Designing a minibinder against isopentenyl-diphosphate Delta-isomerase

The chemical problem at this site on the Actinomycetes isopentenyl-diphosphate Delta-isomerase is that nonpolar and polar groups lie side by side. Aromatic rings, prolines and leucines sit among arginines and strand backbone, so a binder has to cover greasy surface without leaving buried polar groups unpaired.

Target sequence: MVRRIVELVDARGTTLGECPVEEAHQPPGRLHRAFSIMLFDEQDRVLLQRRALSKSRFPGLWANTCCSHPAAGEDVAESAAKRLDEEMGLRVGELREVGTFVYQALDGQGAAEHEFDHVLMGDLDSSAELSPDREEIEELAWLPYAELVSDAASRPERYAPWIPGVIALIERARSAN

Starting binder, 63 residues: RKEELKKMMKEMYETMRQHYKEMLEEAEEEGDEEEIQEIIEQAQLMFMTFAYRYKAEMKKLNQ

The two are predicted to dock like this:
């Protein structure tokens, strides 16, 4: 098994070091760099994934298009683009970072998330062919963005705990334009 | 199991609180009012999400 390495950071995102991903996720969690991608189609729908039931953290919950950890020393947008290809077979155009936030969460298995999360937006044609990695993704769905915002607020138990933060940053970016 | 969850959640809460405190102190020193407001709103949202998750996990343990 190849051990994944995550980049440890302070609250401002300044690199402090590295550690194995498993170590970073032991409670209370060590703050590390991550990214979350949300892809929009031409009808203002977002591509959501439901996390595979086999995942060790937050299995079966709905989340943004894709998330992961950048490789050590790798640019966040470049790492995000690689992960989209790996998890979904997608090559997208520009991924635009719209902000960062820090969150912590505990899942029912005793693992902790403590992430400095870079939120990125991109565009995807609604007819794009998807090749989901079934070890990571249980199902995919297009949902109107306004419906995601409403459903995540009224039914938060359906969603990964970082979704409210992702939505807040997307809302801020869209309002600034 | 409940006592272990409470301890872990308390530690996580304090860590998150400290991180947002540091972010706010820096923004206040710089006088960036827009950033201060954004950090406050982000903190409120993250703590509400945290509280919701805590309640959900406690509910599972009562079943």
């Amino acid at each position: 098994m190849v051990r994944r390495i995550v980049e440890l950071v302070d609250a401002r995102g300044t690199t402090l070091g590295e550690c194995p991903v498993e170590e970073a996720h032991q409670p209370p969690g060590r703050l590390h760099r991550a990214f979350s991608i949300m892809l929009f189609d031409e009808q203002d729908r977002v591509l959501l994934q439901r996390r595979a039931l086999s995942k060790s953290r937050f299995p079966g919950l709905w989340a943004n298009t894709c998330c992961s950890h950048p490789a050590a020393g790798e640019d966040v947008a470049e790492s995000a683009a690689k992960r989209l290809d790996e998890e979904m077979g997608l090559r997208v155009g520009e991924l635009r970072e719209v902000g960062t936030f820090v969150y912590q969460a505990l899942d029912g298995q005793g693992a902790a998330e403590h992430e400095f999360d870079h939120v990125l937006m991109g565009d995807l044609d609604s007819s794009a062919e998807l090749s989901p990695d079934r070890e990571e993704i249980e199902e995919l769905a297009w949902l109107p963005y306004a419906e995601l915002v409403s459903d995540a607020a009224s039914r938060p138990e359906r969603y990964a705990p970082w979704i409210p933060g992702v939505i807040a940053l997307i809302e801020r970016a869209r309002s600034a334009n | 199991r409940k006592e272990e969850l409470k301890k872990m959640m308390k530690e996580m809460y304090e860590t998150m609180r400290q991180h947002y405190k540091e972010m706010l102190e820096e923004a206040e020193e710089e006088g960036d009012e827009e950033e201060i407001q954004e950090i406050i709103e982000q903190a409120q949202l993250m703590f509400m999400t945290f509280a919701y998750r805590y309640k959900a996990e406690m509910k599972k343990l009562n079943q």

The binder's first helix lies along the target strand around Val102 to Leu106 and reaches the loop holding Ala11 and Arg12. Its second helix faces the target's Phe101, Tyr103 and the stretch from Pro156 to Arg172. Nothing is measured in a lab: the structures are computed, and each effect is judged from how a prediction model rates the interface.

Every replacement is made in the binder and compared with the running best, initially the starting design.

1. Glu11→Met, in the first helix, leaves predicted affinity about the same. Glutamate only grazes the target's Pro28, whereas methionine rests against it. Elsewhere, binder Glu30 gains a salt bridge to target Arg12 and binder His19 loses its hydrogen bond to target His114, so the changes may cancel. Glu11 stays.

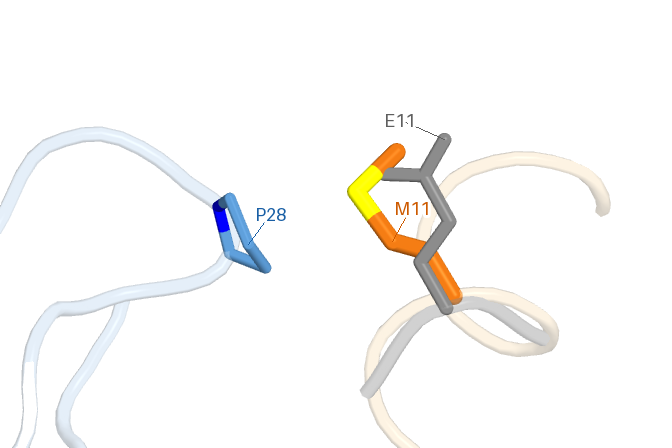
Glu11→Met beside target Pro28, with the old side chain gray, the new one orange and target residues blue. In every panel, a dashed line is a polar contact in that particular model; only those that persist from model to model count as bonds in the text.

2. Leu5→Thr with Met12→Lys is predicted to diminish binding sharply, and both are dropped. Leu5 only brushes the target's Leu106, but Met12 nestles among target Pro28, Gln104, Ala105 and Leu106. The variant cannot be placed reliably. A charge in that largely nonpolar patch is the likelier culprit, though the pair does not isolate it.

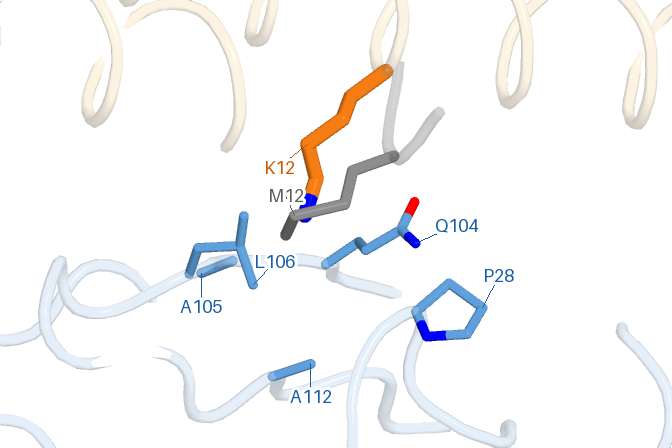
Met12→Lys with target Pro28, Gln104, Ala105, Leu106 and Ala112.

3. With Met46→Gln, in the second helix, predicted affinity rises, giving a new running best. Both side chains lie against the target's Phe101 and Tyr103. Binder Glu41 gains a salt bridge to target Arg172, while binder Gln42 loses a hydrogen bond to the backbone of target Thr100. The local contacts do not explain the gain.

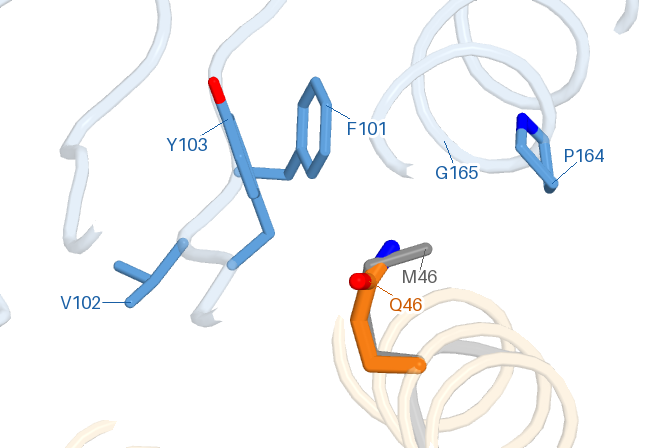
Met46→Gln with target Phe101, Val102, Tyr103, Pro164 and Gly165.

4. Tyr20→Pro scores below the running best and is discarded. Tyrosine leans on the target's Val102 and hydrogen-bonds to its backbone, while the variant has no dependable placement. Proline cannot donate that bond and tends to kink a helix, and either could account for the loss.

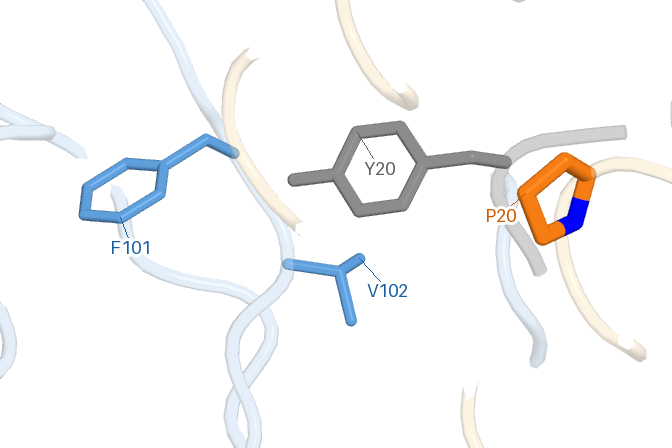
Tyr20→Pro near target Phe101 and Val102.

5. Predicted affinity falls with Met23→Ile, so methionine stays. From the first helix it touches the target's Ala11 and Val102, whereas isoleucine holds no consistent contact, although binder Arg53 picks up target Phe58. Isoleucine is also hydrophobic, which suggests that its shorter, branched shape is the problem.

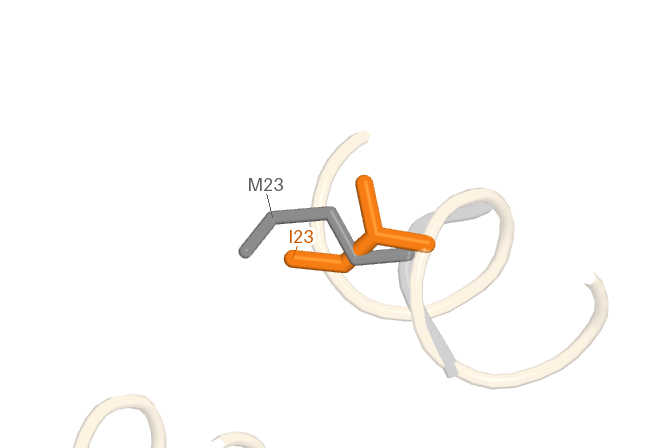
Met23→Ile, with the old binder laid onto the new pose and no target residue close enough to draw.

6. The Glu26→Leu variant is predicted to bind more weakly and is set aside. Leucine still touches the target's Arg12 but cannot make glutamate's salt bridge. The binder's His19 also loses its hydrogen bond to target His114, and its Tyr20 loses side-chain contact with target Val102. The arginine plausibly prefers a polar partner.

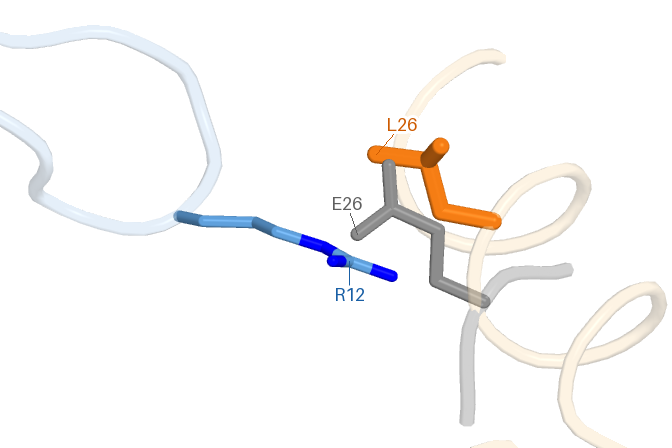
Glu26→Leu beside target Arg12.

7. Glu38→Phe, in the second helix, is predicted to diminish binding and is not kept. Glutamate sits against the target's Arg172, and the variant yields no trustworthy arrangement to compare. A bulky ring may be hard to fit in this design, but the contacts cannot settle that.

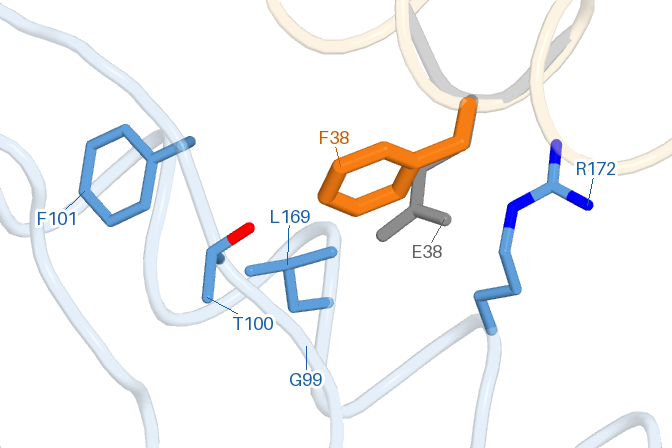
Glu38→Phe laid onto the earlier design's pose, with target Gly99, Thr100, Phe101, Leu169 and Arg172.

8. Gln42→Met increases predicted affinity by a large margin and joins Gln46 in the running best. Glutamine touches the target's Phe101 and hydrogen-bonds to the backbone of target Gly165. Methionine gives up the bond but contacts Phe101, Gly165 and Leu169 together, and binder Glu38 gains a backbone hydrogen bond with target Arg172. Filling this nonpolar recess seems worth more than the lost polar contact.

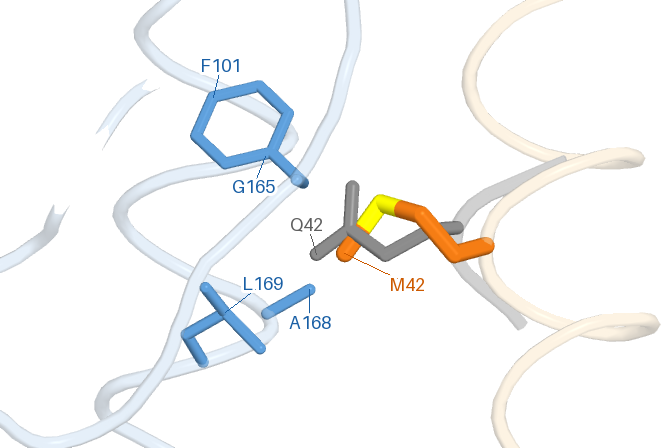
Gln42→Met with target Phe101, Gly165, Ala168 and Leu169.

9. Glu38→Phe, now alongside Met42, scores level with the running best, so Glu38 stays. The ring gives up glutamate's salt bridge and backbone hydrogen bond with the target's Arg172, but lies against that arginine and target Leu169. Binder Glu35 takes over the salt bridge. Since the same replacement scores lower in round 7, its cost appears to depend on its neighbors.

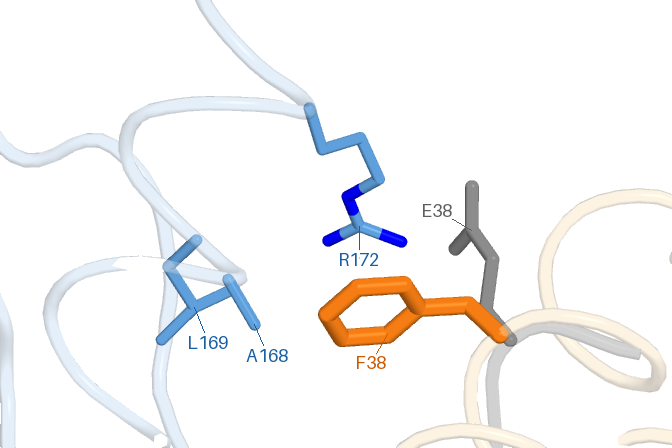
Glu38→Phe with target Ala168, Leu169 and Arg172.

10. With Met23→Ser, predicted affinity falls steeply, and the replacement is rejected. Methionine spans the target's Ala11 and Val102, while serine hardly reaches Ala11. Binder His19 and Tyr20 also lose contacts with target His114 and Val102, respectively, despite some gains earlier in the helix. Together with round 5, this points to a need for a long nonpolar side chain.

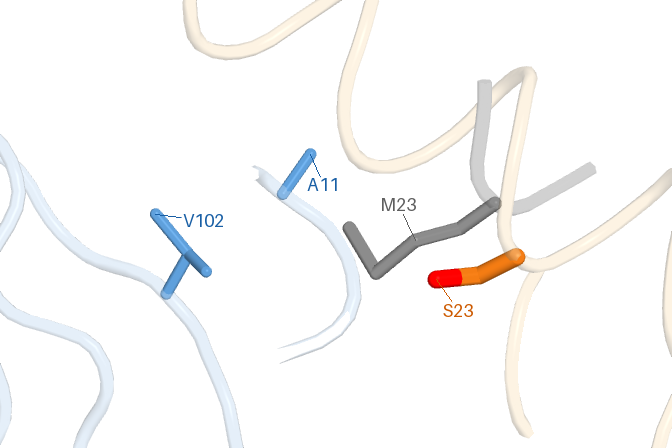
Met23→Ser with target Ala11 and Val102.

11. Met9→Phe makes no real difference to predicted binding and is not carried forward. Methionine touches the target's Leu106, whereas phenylalanine finds no lasting partner, and nearby contacts shift both ways. This contact near the start of the first helix looks dispensable.

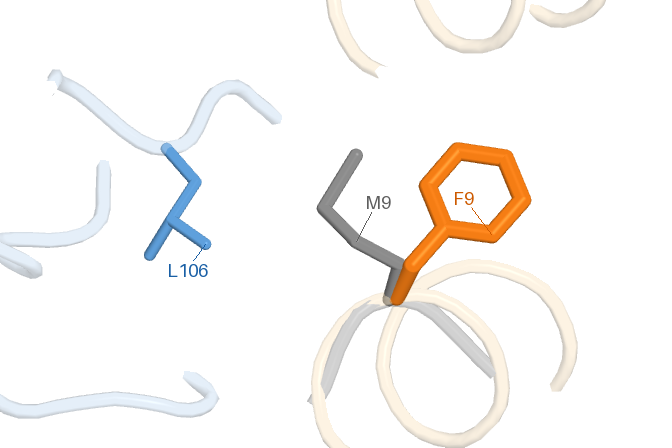
Met9→Phe near target Leu106.

12. Leu5→Phe plus Leu45→Met leaves predicted affinity essentially unchanged, so both leucines stay. Phe5 makes fuller contact with the target's Leu106, and Met45, in the second helix, covers target Pro164 as leucine does. Both swaps preserve nonpolar character, which may be why the pair is tolerated.

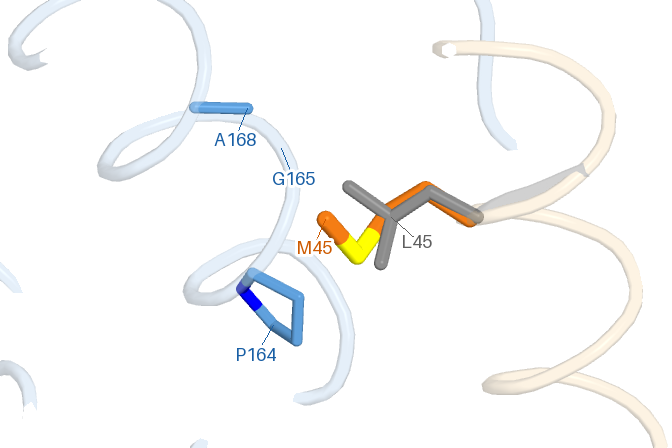
Leu45→Met with target Pro164, Gly165 and Ala168.

13. Leu5→Glu with Thr15→Ile scores far below the running best, and neither is kept. Position 5 goes from skimming the target's Leu106 to skimming its Gly108, and Ile15 does not hold threonine's contact with target Gln104. Binder His19 and Glu38 also lose interactions, with target Val102 and Arg172. As in round 2, a polar residue at 5 accompanies a large drop, but never alone, so the cause stays open.

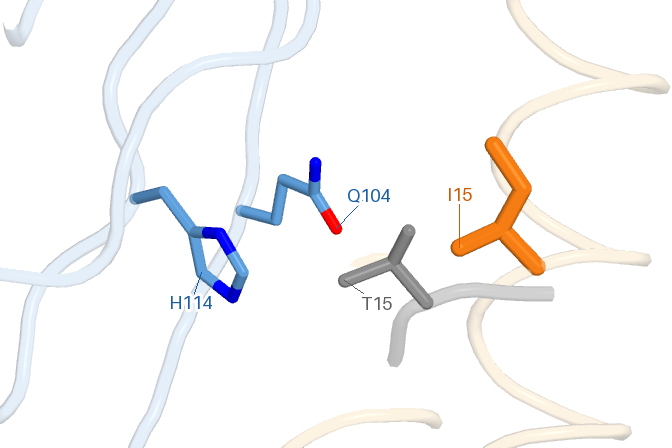
Thr15→Ile with target Gln104 and His114.

14. Glu26→His with Phe50→Gln is predicted to boost binding, and both enter the running best. His26 trades the salt bridge to the target's Arg12 for a hydrogen bond. In the second helix, Phe50 scarcely meets target Gln104, whereas Gln50 hydrogen-bonds to its backbone. Binder Arg53 now bonds to the backbone of target Leu106, and binder Met16 gains target Val102 and Tyr103. Better pairing with the strand is a plausible reason, but neither replacement can be credited alone.

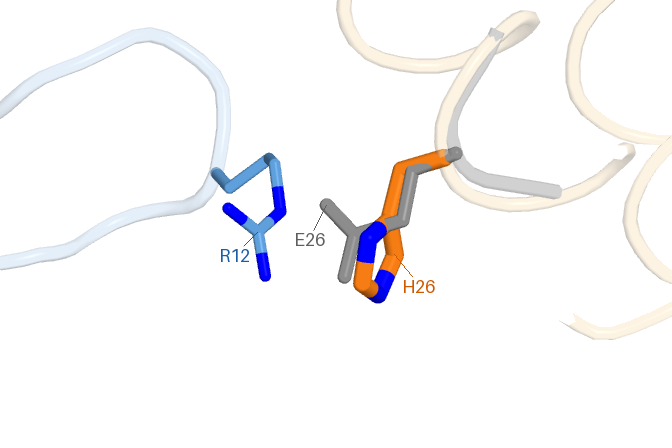
Glu26→His beside target Arg12.

15. Predicted affinity holds steady with Met16→Leu, in the first helix, and Met16 stays. Leucine keeps the target's Val102 and Tyr103 but misses its Gln104, and binder Arg53 loses the bond to target Leu106. Covering the two hydrophobic residues may be enough here.

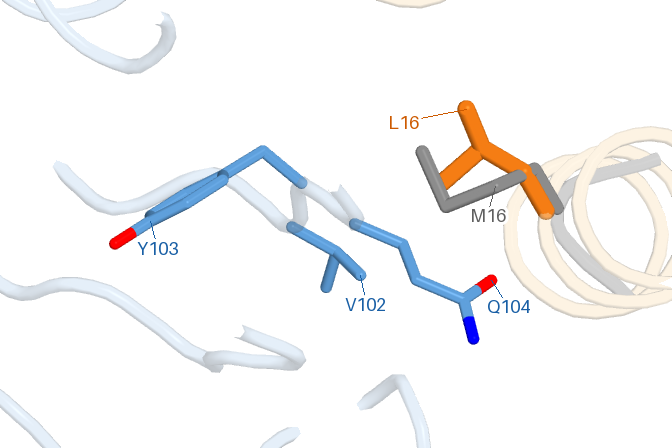
Met16→Leu with target Val102, Tyr103 and Gln104.

16. Tyr52→Phe scores about even with the running best and is not adopted. Both rings sit on the target's Pro156 from late in the second helix, and phenylalanine also touches target Glu157. The hydroxyl seems to contribute little.

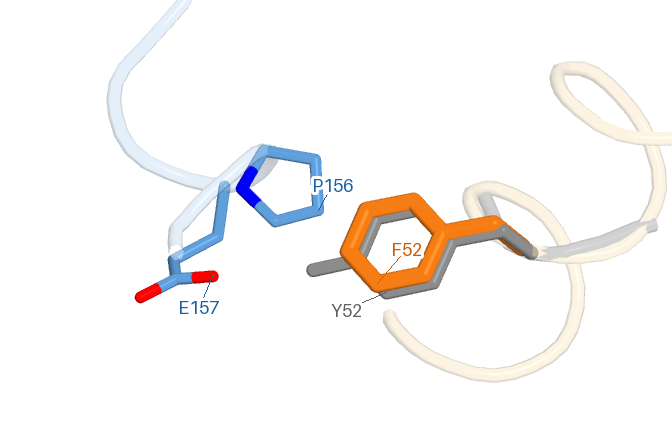
Tyr52→Phe with target Pro156 and Glu157.

The overall best is the round 14 design, carrying Glu26→His, Gln42→Met, Met46→Gln and Phe50→Gln. It is predicted to bind much more tightly than the starting design, with a confidently modelled interface.

Final binder: RKEELKKMMKEMYETMRQHYKEMLEHAEEEGDEEEIQEIIEMAQLQFMTQAYRYKAEMKKLNQ

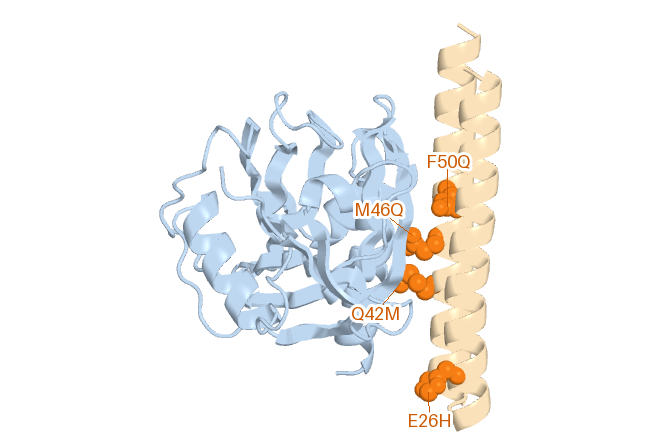
The whole final complex, with the target pale blue, the binder pale orange and side chains that differ from the start as orange spheres.

For this target, the predictions most clearly favor long, flexible nonpolar side chains at two binder positions: Met42 against target Phe101, Gly165 and Leu169, and Met23 against target Ala11 and Val102. Binder Met12 and either methionine or leucine at 16 cover the target strand, with binder His19 beside target His114.

Polar groups are favored where they find partners. The binder's Tyr20, Gln50 and Arg53 bond to the strand's backbone, His26 meets target Arg12, and Glu38 and Glu41 flank target Arg172. Gln50 and His26 are supported only as a pair. Glutamine is also preferred to methionine at binder position 46, for unclear reasons, while positions 9, 11, 45 and 52 tolerate the nonpolar alternatives tried.

The predictions argue against a short or branched residue at binder position 23, proline at 20 and leucine at 26, and phenylalanine at 38 is neutral at best. On the weaker evidence of paired replacements, they also disfavor lysine at 12, isoleucine at 15 and polar residues at 5.